The target is a polymerase beta nucleotidyltransferase domain-containing protein from Bacillota: MKRYRVTQEEYDGIIRRLAEVLAQDSNVIFGYLHGSFNEKDNFGDIDIAIFLKVGSEVNFLRYEVRLEESLRKLFPFPVDVRVLNRAPVSFRYSVLKNGRKLVDKDEGLRVEFEASTLSQYFDFYPFRRLYLKEVLDLEI

The starting binder is a nanobody (VHH): EVKLVESGGGLVQPGGSLRLSCAASGSISSFNAVGWYRQTPGKQRDLVADIGRDGFALYGDSVKGRFTISRDNTKNTVYLQMNSLKPEDTAVYYCYGWNLFEPDYWGQGTQVTVSS

Backbone model:
Amino acid sequence: MKRYRVTQEEYDGIIRRLAEVLAQDSNVIFGYLHGSFNEKDNFGDIDIAIFLKVGSEVNFLRYEVRLEESLRKLFPFPVDVRVLNRAPVSFRYSVLKNGRKLVDKDEGLRVEFEASTLSQYFDFYPFRRLYLKEVLDLEI
Amino acid sequence: EVKLVESGGGLVQPGGSLRLSCAASGSISSFNAVGWYRQTPGKQRDLVADIGRDGFALYGDSVKGRFTISRDNTKNTVYLQMNSLKPEDTAVYYCYGWNLFEPDYWGQGTQVTVSS
């Protein structure tokens, strides 16, 4: 598996370019950079998570592939794209926890998404803690 | 429709230099990025370098430090300065223009040959 390294200047320039390109795509409402690229010295690809316009008839899997194919021609690194709209809560949470915002065209919608993700994630977590404590007499 | 035409290729000795030019028939500022790919026979085209609207450049690992890409929007031209050339740089070099979800914009290619 090939690993890559970039300077701080290259990292910042890549961020600006990704933000510029995603800003021009009317279907992308907000998006994050995540994964190993945040560690400039040892990454395998550029990982992007995006939230698409609500109510669109866009096929998410096809959109991921199409965007990946286009972006890979722009960078000397592999690019992976994941759509957040229907992604598992654990993935969405990991993006919020470890990711960096790239583009935000609708702050209200983004805040609702983040709040909903956190609520869903921690509703499951408190239930697990309660079960372990009340049923099994364990402490987490 | 923007057409891209390369020039400046040729035969050069190892350690030598060449400067490639890519002239556009329209505005190169309409592209999110413009740049250079290269291809050896039987292989896929590889990204050599590209440069965005803000003037920031990205390079493939094998050319980083030796090649410099630049653009002149007033002349609608992209340049690739190739220094410290090696035999493995021998390839057809293609100018390209990139926009999200648009078809590829390619020039016809110019041959660069590095040999003694």

Residues are numbered sequentially along each chain, not by an antibody scheme. Every structure and every effect on binding described here is a computed prediction, not a measurement.

The site spans two largely helical stretches of the target, E9 to D25 and Y63 to P76. Its nonpolar residues, including I14, V21, L67, L74 and F75, lie among charged ones such as E10, R16, R17, E20 and K73. The binder's CDR2 sets D50 and D54 against the arginines and packs through F56 and L58, while CDR3 supplies W98, L100, F101 and D104. Each mutant is made from the incumbent, the best design so far, and compared with it.

N32S/A33T/F56V is predicted to diminish binding greatly. In the starting design, binder N32 hydrogen-bonds to target Q24, A33 grazes target L74, and F56 lies against target E9, E10 and G13. Valine probably cannot cover the helix surface at that glycine as a flat ring does, but the mutant has no reliable pose, and the three effects cannot be separated.

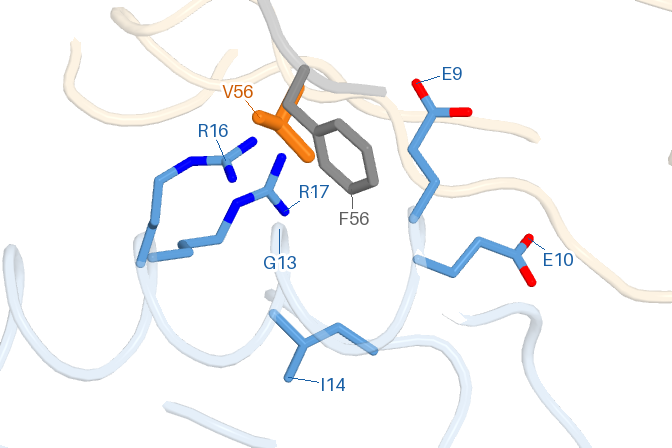
F56V on the incumbent's pose near target E9, E10 and G13, with the old side chain gray, the new one orange and target residues blue. Here and below, any dashes link polar atoms that lie close in one sampled model; the description keeps to bonds found in a majority of the models.

With D50E/D54K/D104H, predicted affinity decreases sharply. The original aspartates form salt bridges with target R17, R16 and K73, respectively. The mutations lengthen the first, reverse the charge of the second and remove the charge of the third. A poorer match to these basic residues is plausible, although no dependable structure confirms it.

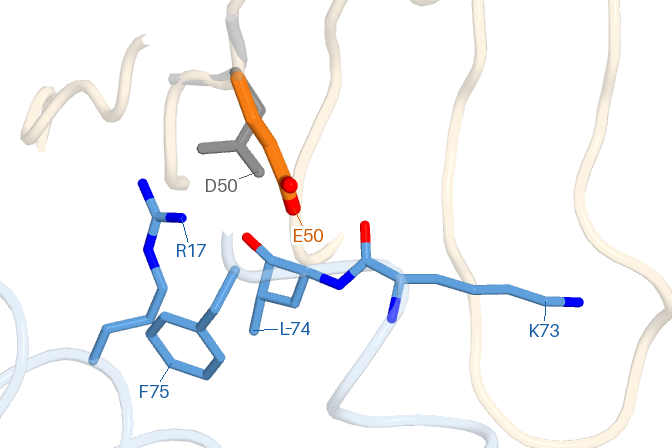
D50E on the incumbent's pose, with target R17, K73, L74 and F75.

N32L is predicted to boost binding, and the mutant becomes the incumbent. This CDR1 position trades its hydrogen bond to target Q24 for packing against target E20, V21 and Q24. Leucine may benefit from the carbon stems that even polar side chains offer. The gain comes although binder F56 leaves target E9 and binder W98 leaves target K73.

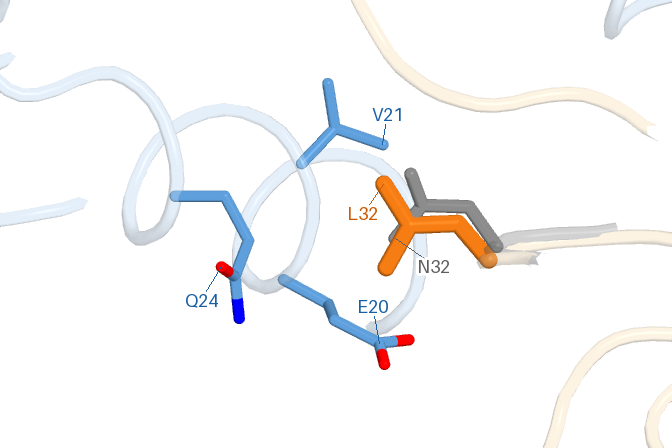
N32L beside target E20, V21 and Q24.

Predicted affinity decreases steeply with F56E/L58I/Y96V. In the incumbent, F56 covers target E10, G13 and I14, L58 meets target I14, R17, F75 and P76, and Y96 only brushes target K73. Glutamate would replace a nonpolar ring with a negative charge near target E10. That is one possible cause, but the mutant cannot be placed with confidence.

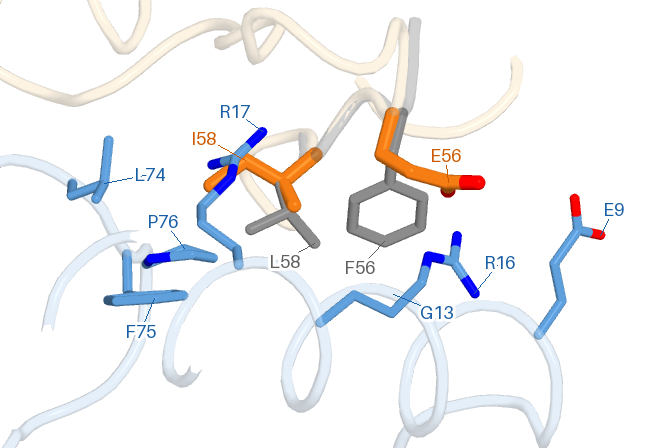
L58I and F56E on the incumbent's pose, with target G13, R17, F75 and P76.

The single mutation L100F is predicted to diminish binding severely. The CDR3 leucine sits among target V21, D25 and L67, where the two stretches of the site meet. Phenylalanine is also nonpolar, yet it yields no reliable pose, which suggests that this space does not readily accept a larger, rigid ring.

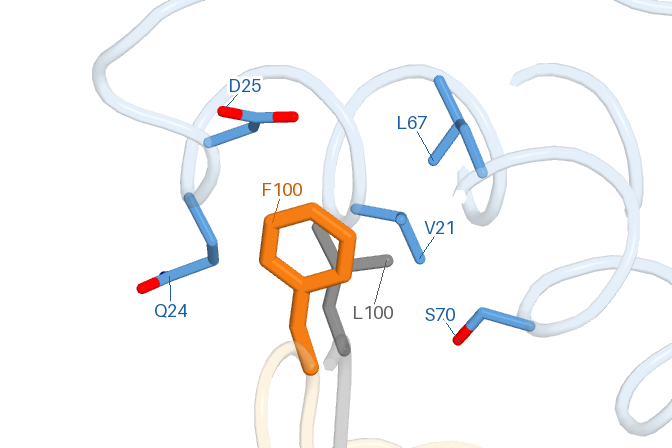
L100F on the incumbent's pose, with target V21, D25 and L67.

L100P also decreases predicted affinity, though less drastically. Proline keeps the contact with target V21 but loses target D25 and L67. Nearby, binder F101 shifts from target Y63 to D25, and binder W98 regains target K73. Proline's short reach and constrained backbone probably fit this junction less well than leucine does.

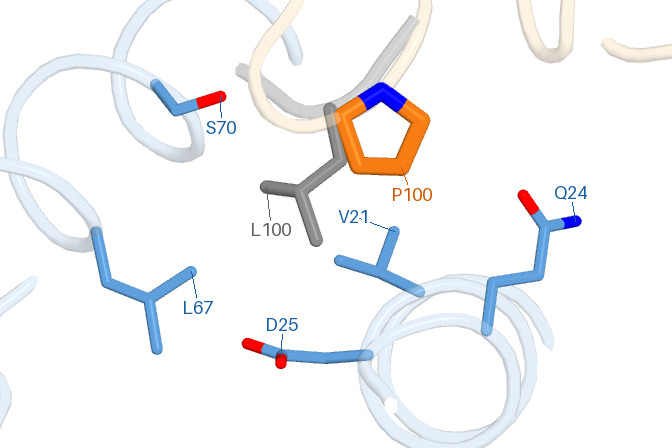
L100P among target V21, Q24, D25 and L67.

For A33S/N99L/D104G, the decrease in predicted affinity is large. Binder A33 and N99 make only glancing contact with target L74 and S70, respectively, whereas D104 both packs against target K73 and pairs with its charge. Glycine can do neither, making it a natural suspect. Without a trustworthy pose, however, the other mutations cannot be cleared.

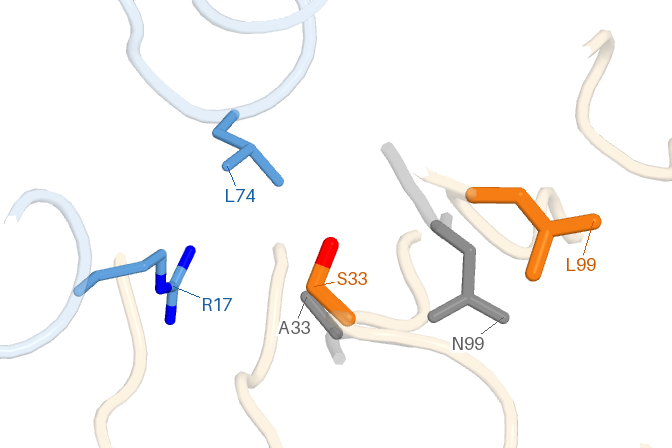
A33S and N99L, with target R17 and L74.

A33V/Y96M/F101Y increases predicted affinity, and all three mutations are carried forward. V33 packs against target R17 and L74, and M96 against target K73, where their predecessors hardly reach the surface. Y101 keeps the ring's packing on target R66 and L67 and adds hydrogen bonds to target D25 and Y63. Meanwhile, binder L32 loses target V21, and binder L58 loses target R17 and P76. This mutant alone cannot show which mutation helps.

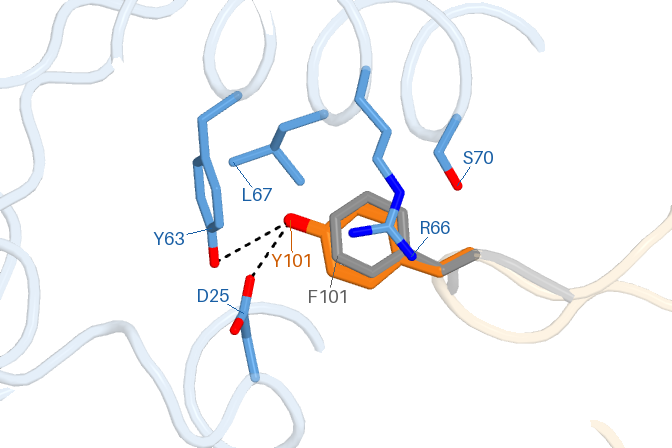
F101Y with target D25, Y63, R66, L67 and S70.

Reverting with Y101F leaves predicted affinity essentially unchanged, so the incumbent keeps tyrosine. Phenylalanine gives up the hydrogen bonds to target D25 and Y63 but packs against target Y63, R66, L67 and S70. The hydroxyl thus seems dispensable, and the preceding gain more likely comes from A33V, Y96M or both.

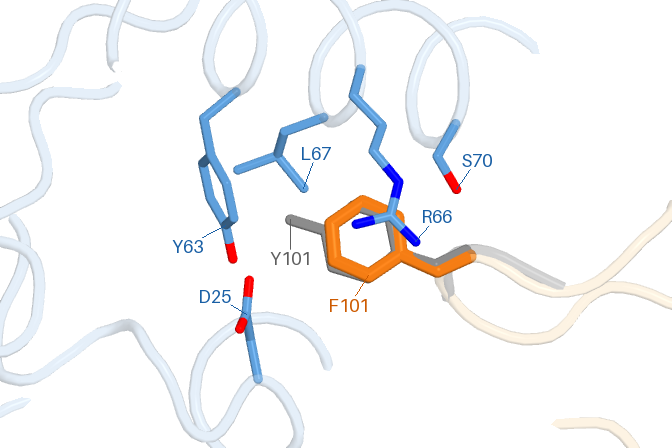
Y101F beside target D25, Y63, R66, L67 and S70.

D50N is predicted to boost binding and joins the incumbent. The CDR2 aspartate forms a salt bridge with target R17. Asparagine holds that partner through a hydrogen bond and also bonds to the backbone of target L74, while binder L47 loses target F75. Unlike a carboxylate, an amide can donate as well as accept hydrogen bonds, which may suit a position between an arginine and a backbone carbonyl.

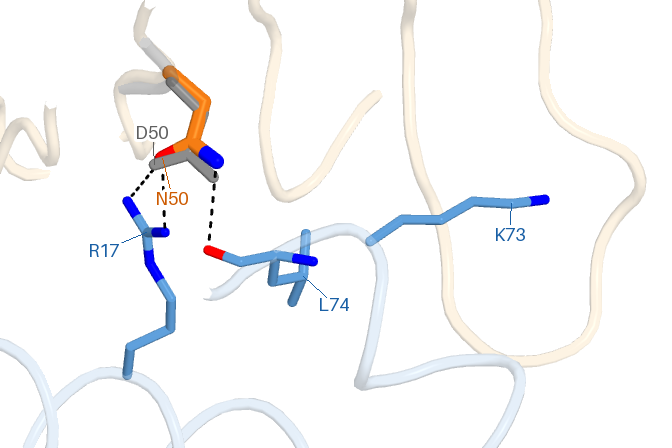
D50N with target R17, K73 and L74.

With N50I, predicted affinity decreases greatly. Isoleucine rests against target L74 but cannot make asparagine's hydrogen bonds to that residue's backbone or to target R17. The salt bridge from binder D54 to target R16 also disappears. Since aspartate and asparagine both work here, the position appears to need polar interactions that packing does not replace.

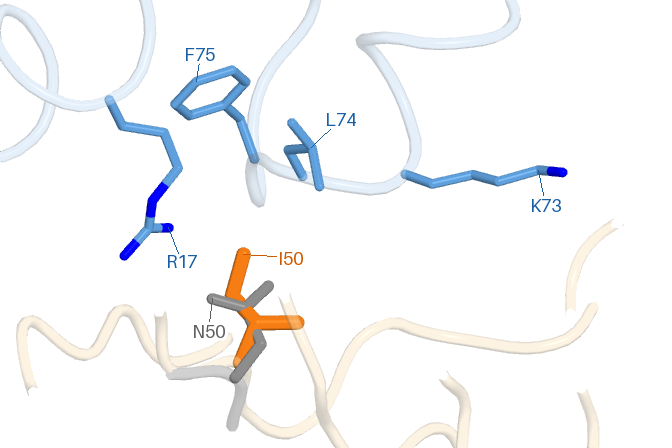
N50I with target R17, K73, L74 and F75.

D54F/L58W/Y101I is predicted to diminish binding sharply. It removes the charge that pairs with target R16, puts a bulky indole where leucine meets target I14 and F75, and takes away the ring lying on target R66, L67 and S70. Any of these could be costly, and no reliable pose is available to distinguish them.

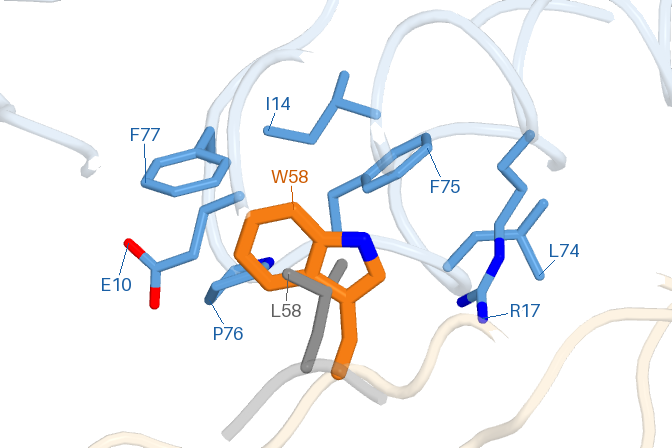
L58W among target I14, R17, F75 and P76.

L58R alone brings a large decrease in predicted affinity. Leucine's packing on target I14 and F75 gives way to an arginine pressed against target R17, positive charge beside positive charge. The disturbance spreads: binder N50 loses its bond to the target L74 backbone, L32 leaves target E20, and L47 leaves target P76. Repulsion and lost nonpolar contact probably both contribute.

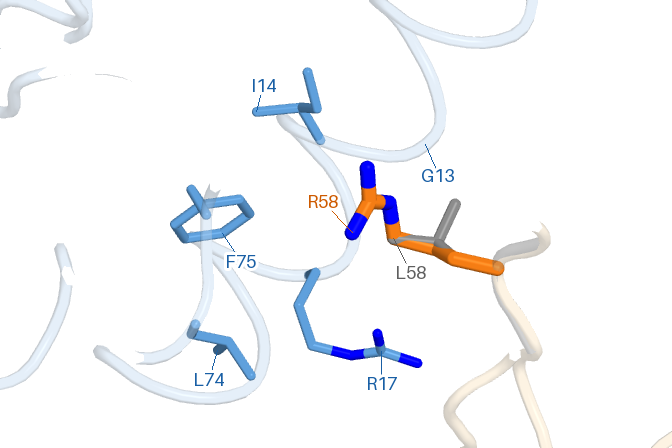
L58R with target I14, R17 and F75, the old binder laid onto the new pose.

G52W/L100V/Y101F is predicted to diminish binding. Where glycine scarcely reaches target R17, W52 packs against target R17, V21, L74 and F75, but binder V33 and N50 both lose their hold on that arginine. V100 exchanges target D25 for Q24, and F101 retains only packing on target D25. The tryptophan may displace useful interactions as it adds its own, although its effect is not isolated.

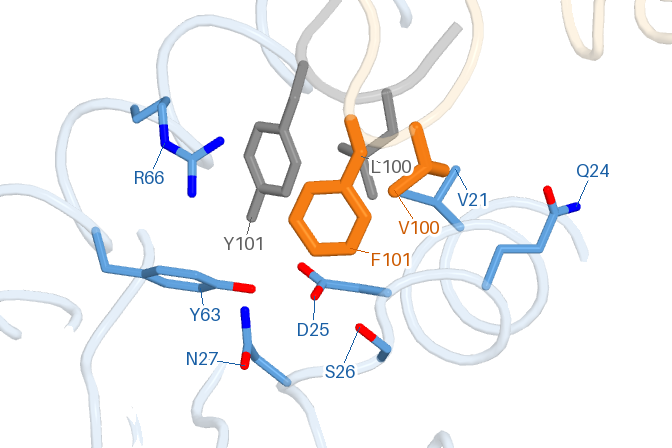
Y101F and L100V, with target V21, Q24, D25, Y63 and R66.

Predicted affinity holds about steady with L32D, and the incumbent retains leucine. Aspartate replaces packing on target E20 and Q24 with a hydrogen bond to the latter. Binder L47 regains target F75, while binder D54 approaches the like charge of target E20. Position 32 evidently need not be nonpolar. The contacts do not explain why aspartate matches leucine when asparagine, in an earlier background, falls short.

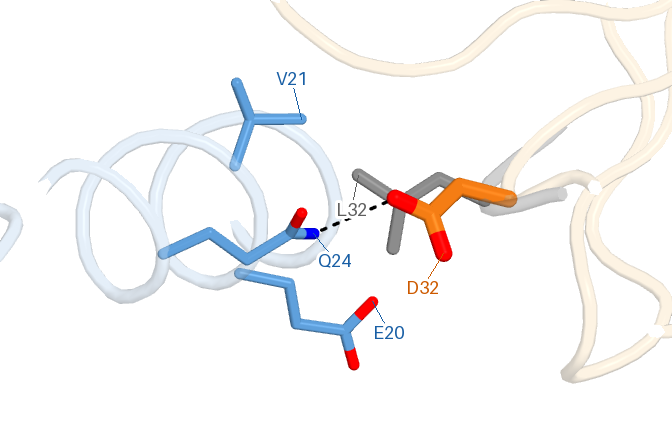
L32D beside target E20, V21 and Q24.

L58S/W98K/D104K is predicted to diminish binding greatly. In the incumbent, W98 spans target V21, S70 and L74 and hydrogen-bonds to the backbone of that serine. The mutations put a charge on this largely nonpolar patch, shrink the side chain facing target I14 and F75, and reverse the charge paired with target K73. Each looks unfavorable, but the mutant's placement is too uncertain to apportion the loss.

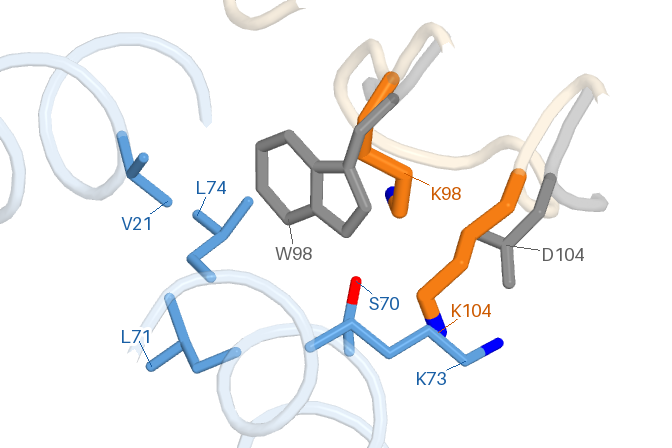
W98K and D104K on the incumbent's pose, with target V21, S70, K73 and L74.

The triple reversion L32N/N50D/Y101F decreases predicted affinity steeply. N32 again hydrogen-bonds to target Q24, and D50 recovers its salt bridge with target R17 at the expense of the bond to target L74. F101 packs without tyrosine's hydrogen bonds, and binder L100 loses target D25. The direction agrees with the separate gains from N32L and D50N, both undone here.

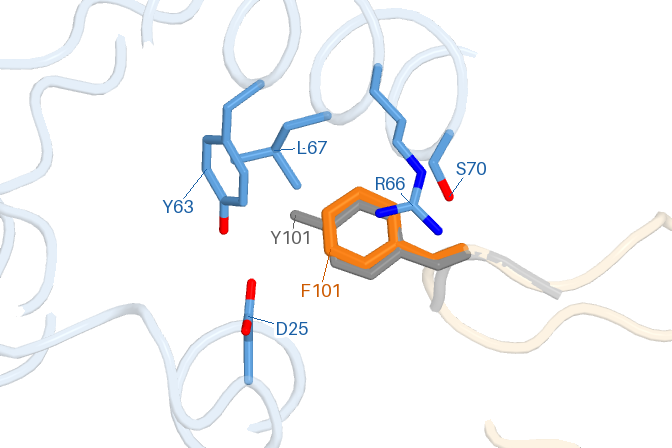
Y101F from the triple reversion, with target D25, Y63, R66 and L67.

Y101F by itself, now in the presence of N50, makes no appreciable difference to predicted affinity, and the incumbent stands. The ring still packs against target Y63, R66, L67 and S70. Elsewhere, binder L47 regains target F75, and binder D61 pairs with target K2. The triple reversion's loss therefore probably arises at positions 32 and 50, or from the combination.

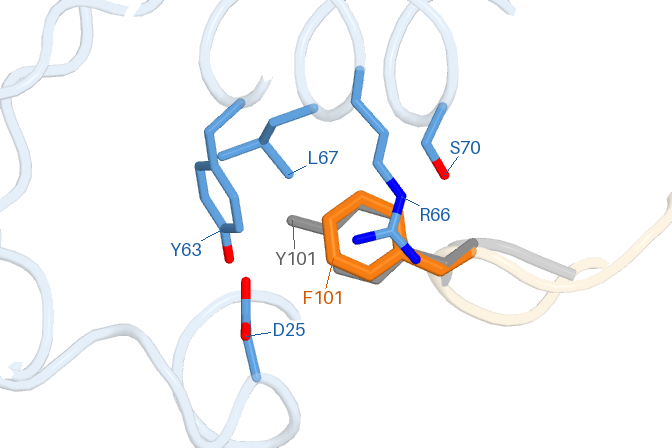
Y101F alone, with target D25, Y63, R66, L67 and S70.

The best design overall carries N32L/A33V/D50N/Y96M/F101Y. Its interface is modelled with confidence, and its predicted affinity is far higher than that of the starting nanobody.

Its sequence is: EVKLVESGGGLVQPGGSLRLSCAASGSISSFLVVGWYRQTPGKQRDLVANIGRDGFALYGDSVKGRFTISRDNTKNTVYLQMNSLKPEDTAVYYCMGWNLYEPDYWGQGTQVTVSS

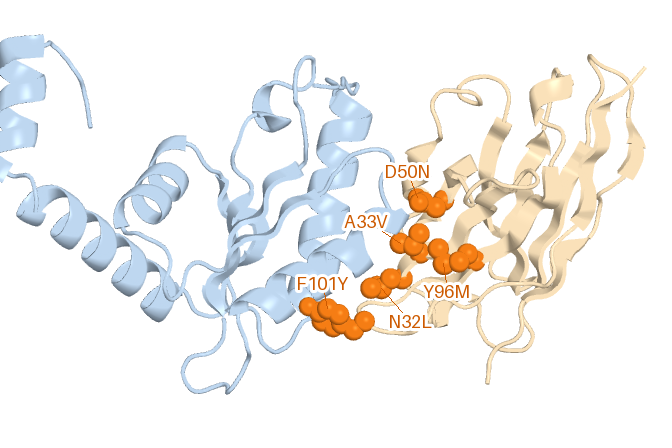
The final complex, with the target pale blue, the binder pale orange and the side chains that differ from the start as orange spheres.

Against this target, the predictions favor well-fitted nonpolar side chains flanked by matched polar ones. In CDR2, that means F56 over target G13 and I14, L58 against target I14 and F75, and an amide at position 50 linking target R17 to the backbone of target L74. In CDR3, it means W98 and L100 around target V21, with either phenylalanine or tyrosine at 101. Leucine and aspartate serve about equally at 32, and V33 and M96 are favored together, though untested separately. Binder D54, D104 and framework K64 pair with target R16, K73 and E10, respectively. The evidence for F56, W98, D54 and D104 comes from contacts and combined mutations, and that for K64 from contacts alone.

The predictions most directly disfavor isoleucine at 50, arginine at 58, and phenylalanine or proline at 100. More tentatively, they argue against extra bulk at 52, removing the interface's aromatic rings, or setting positive charges opposite the target's basic residues.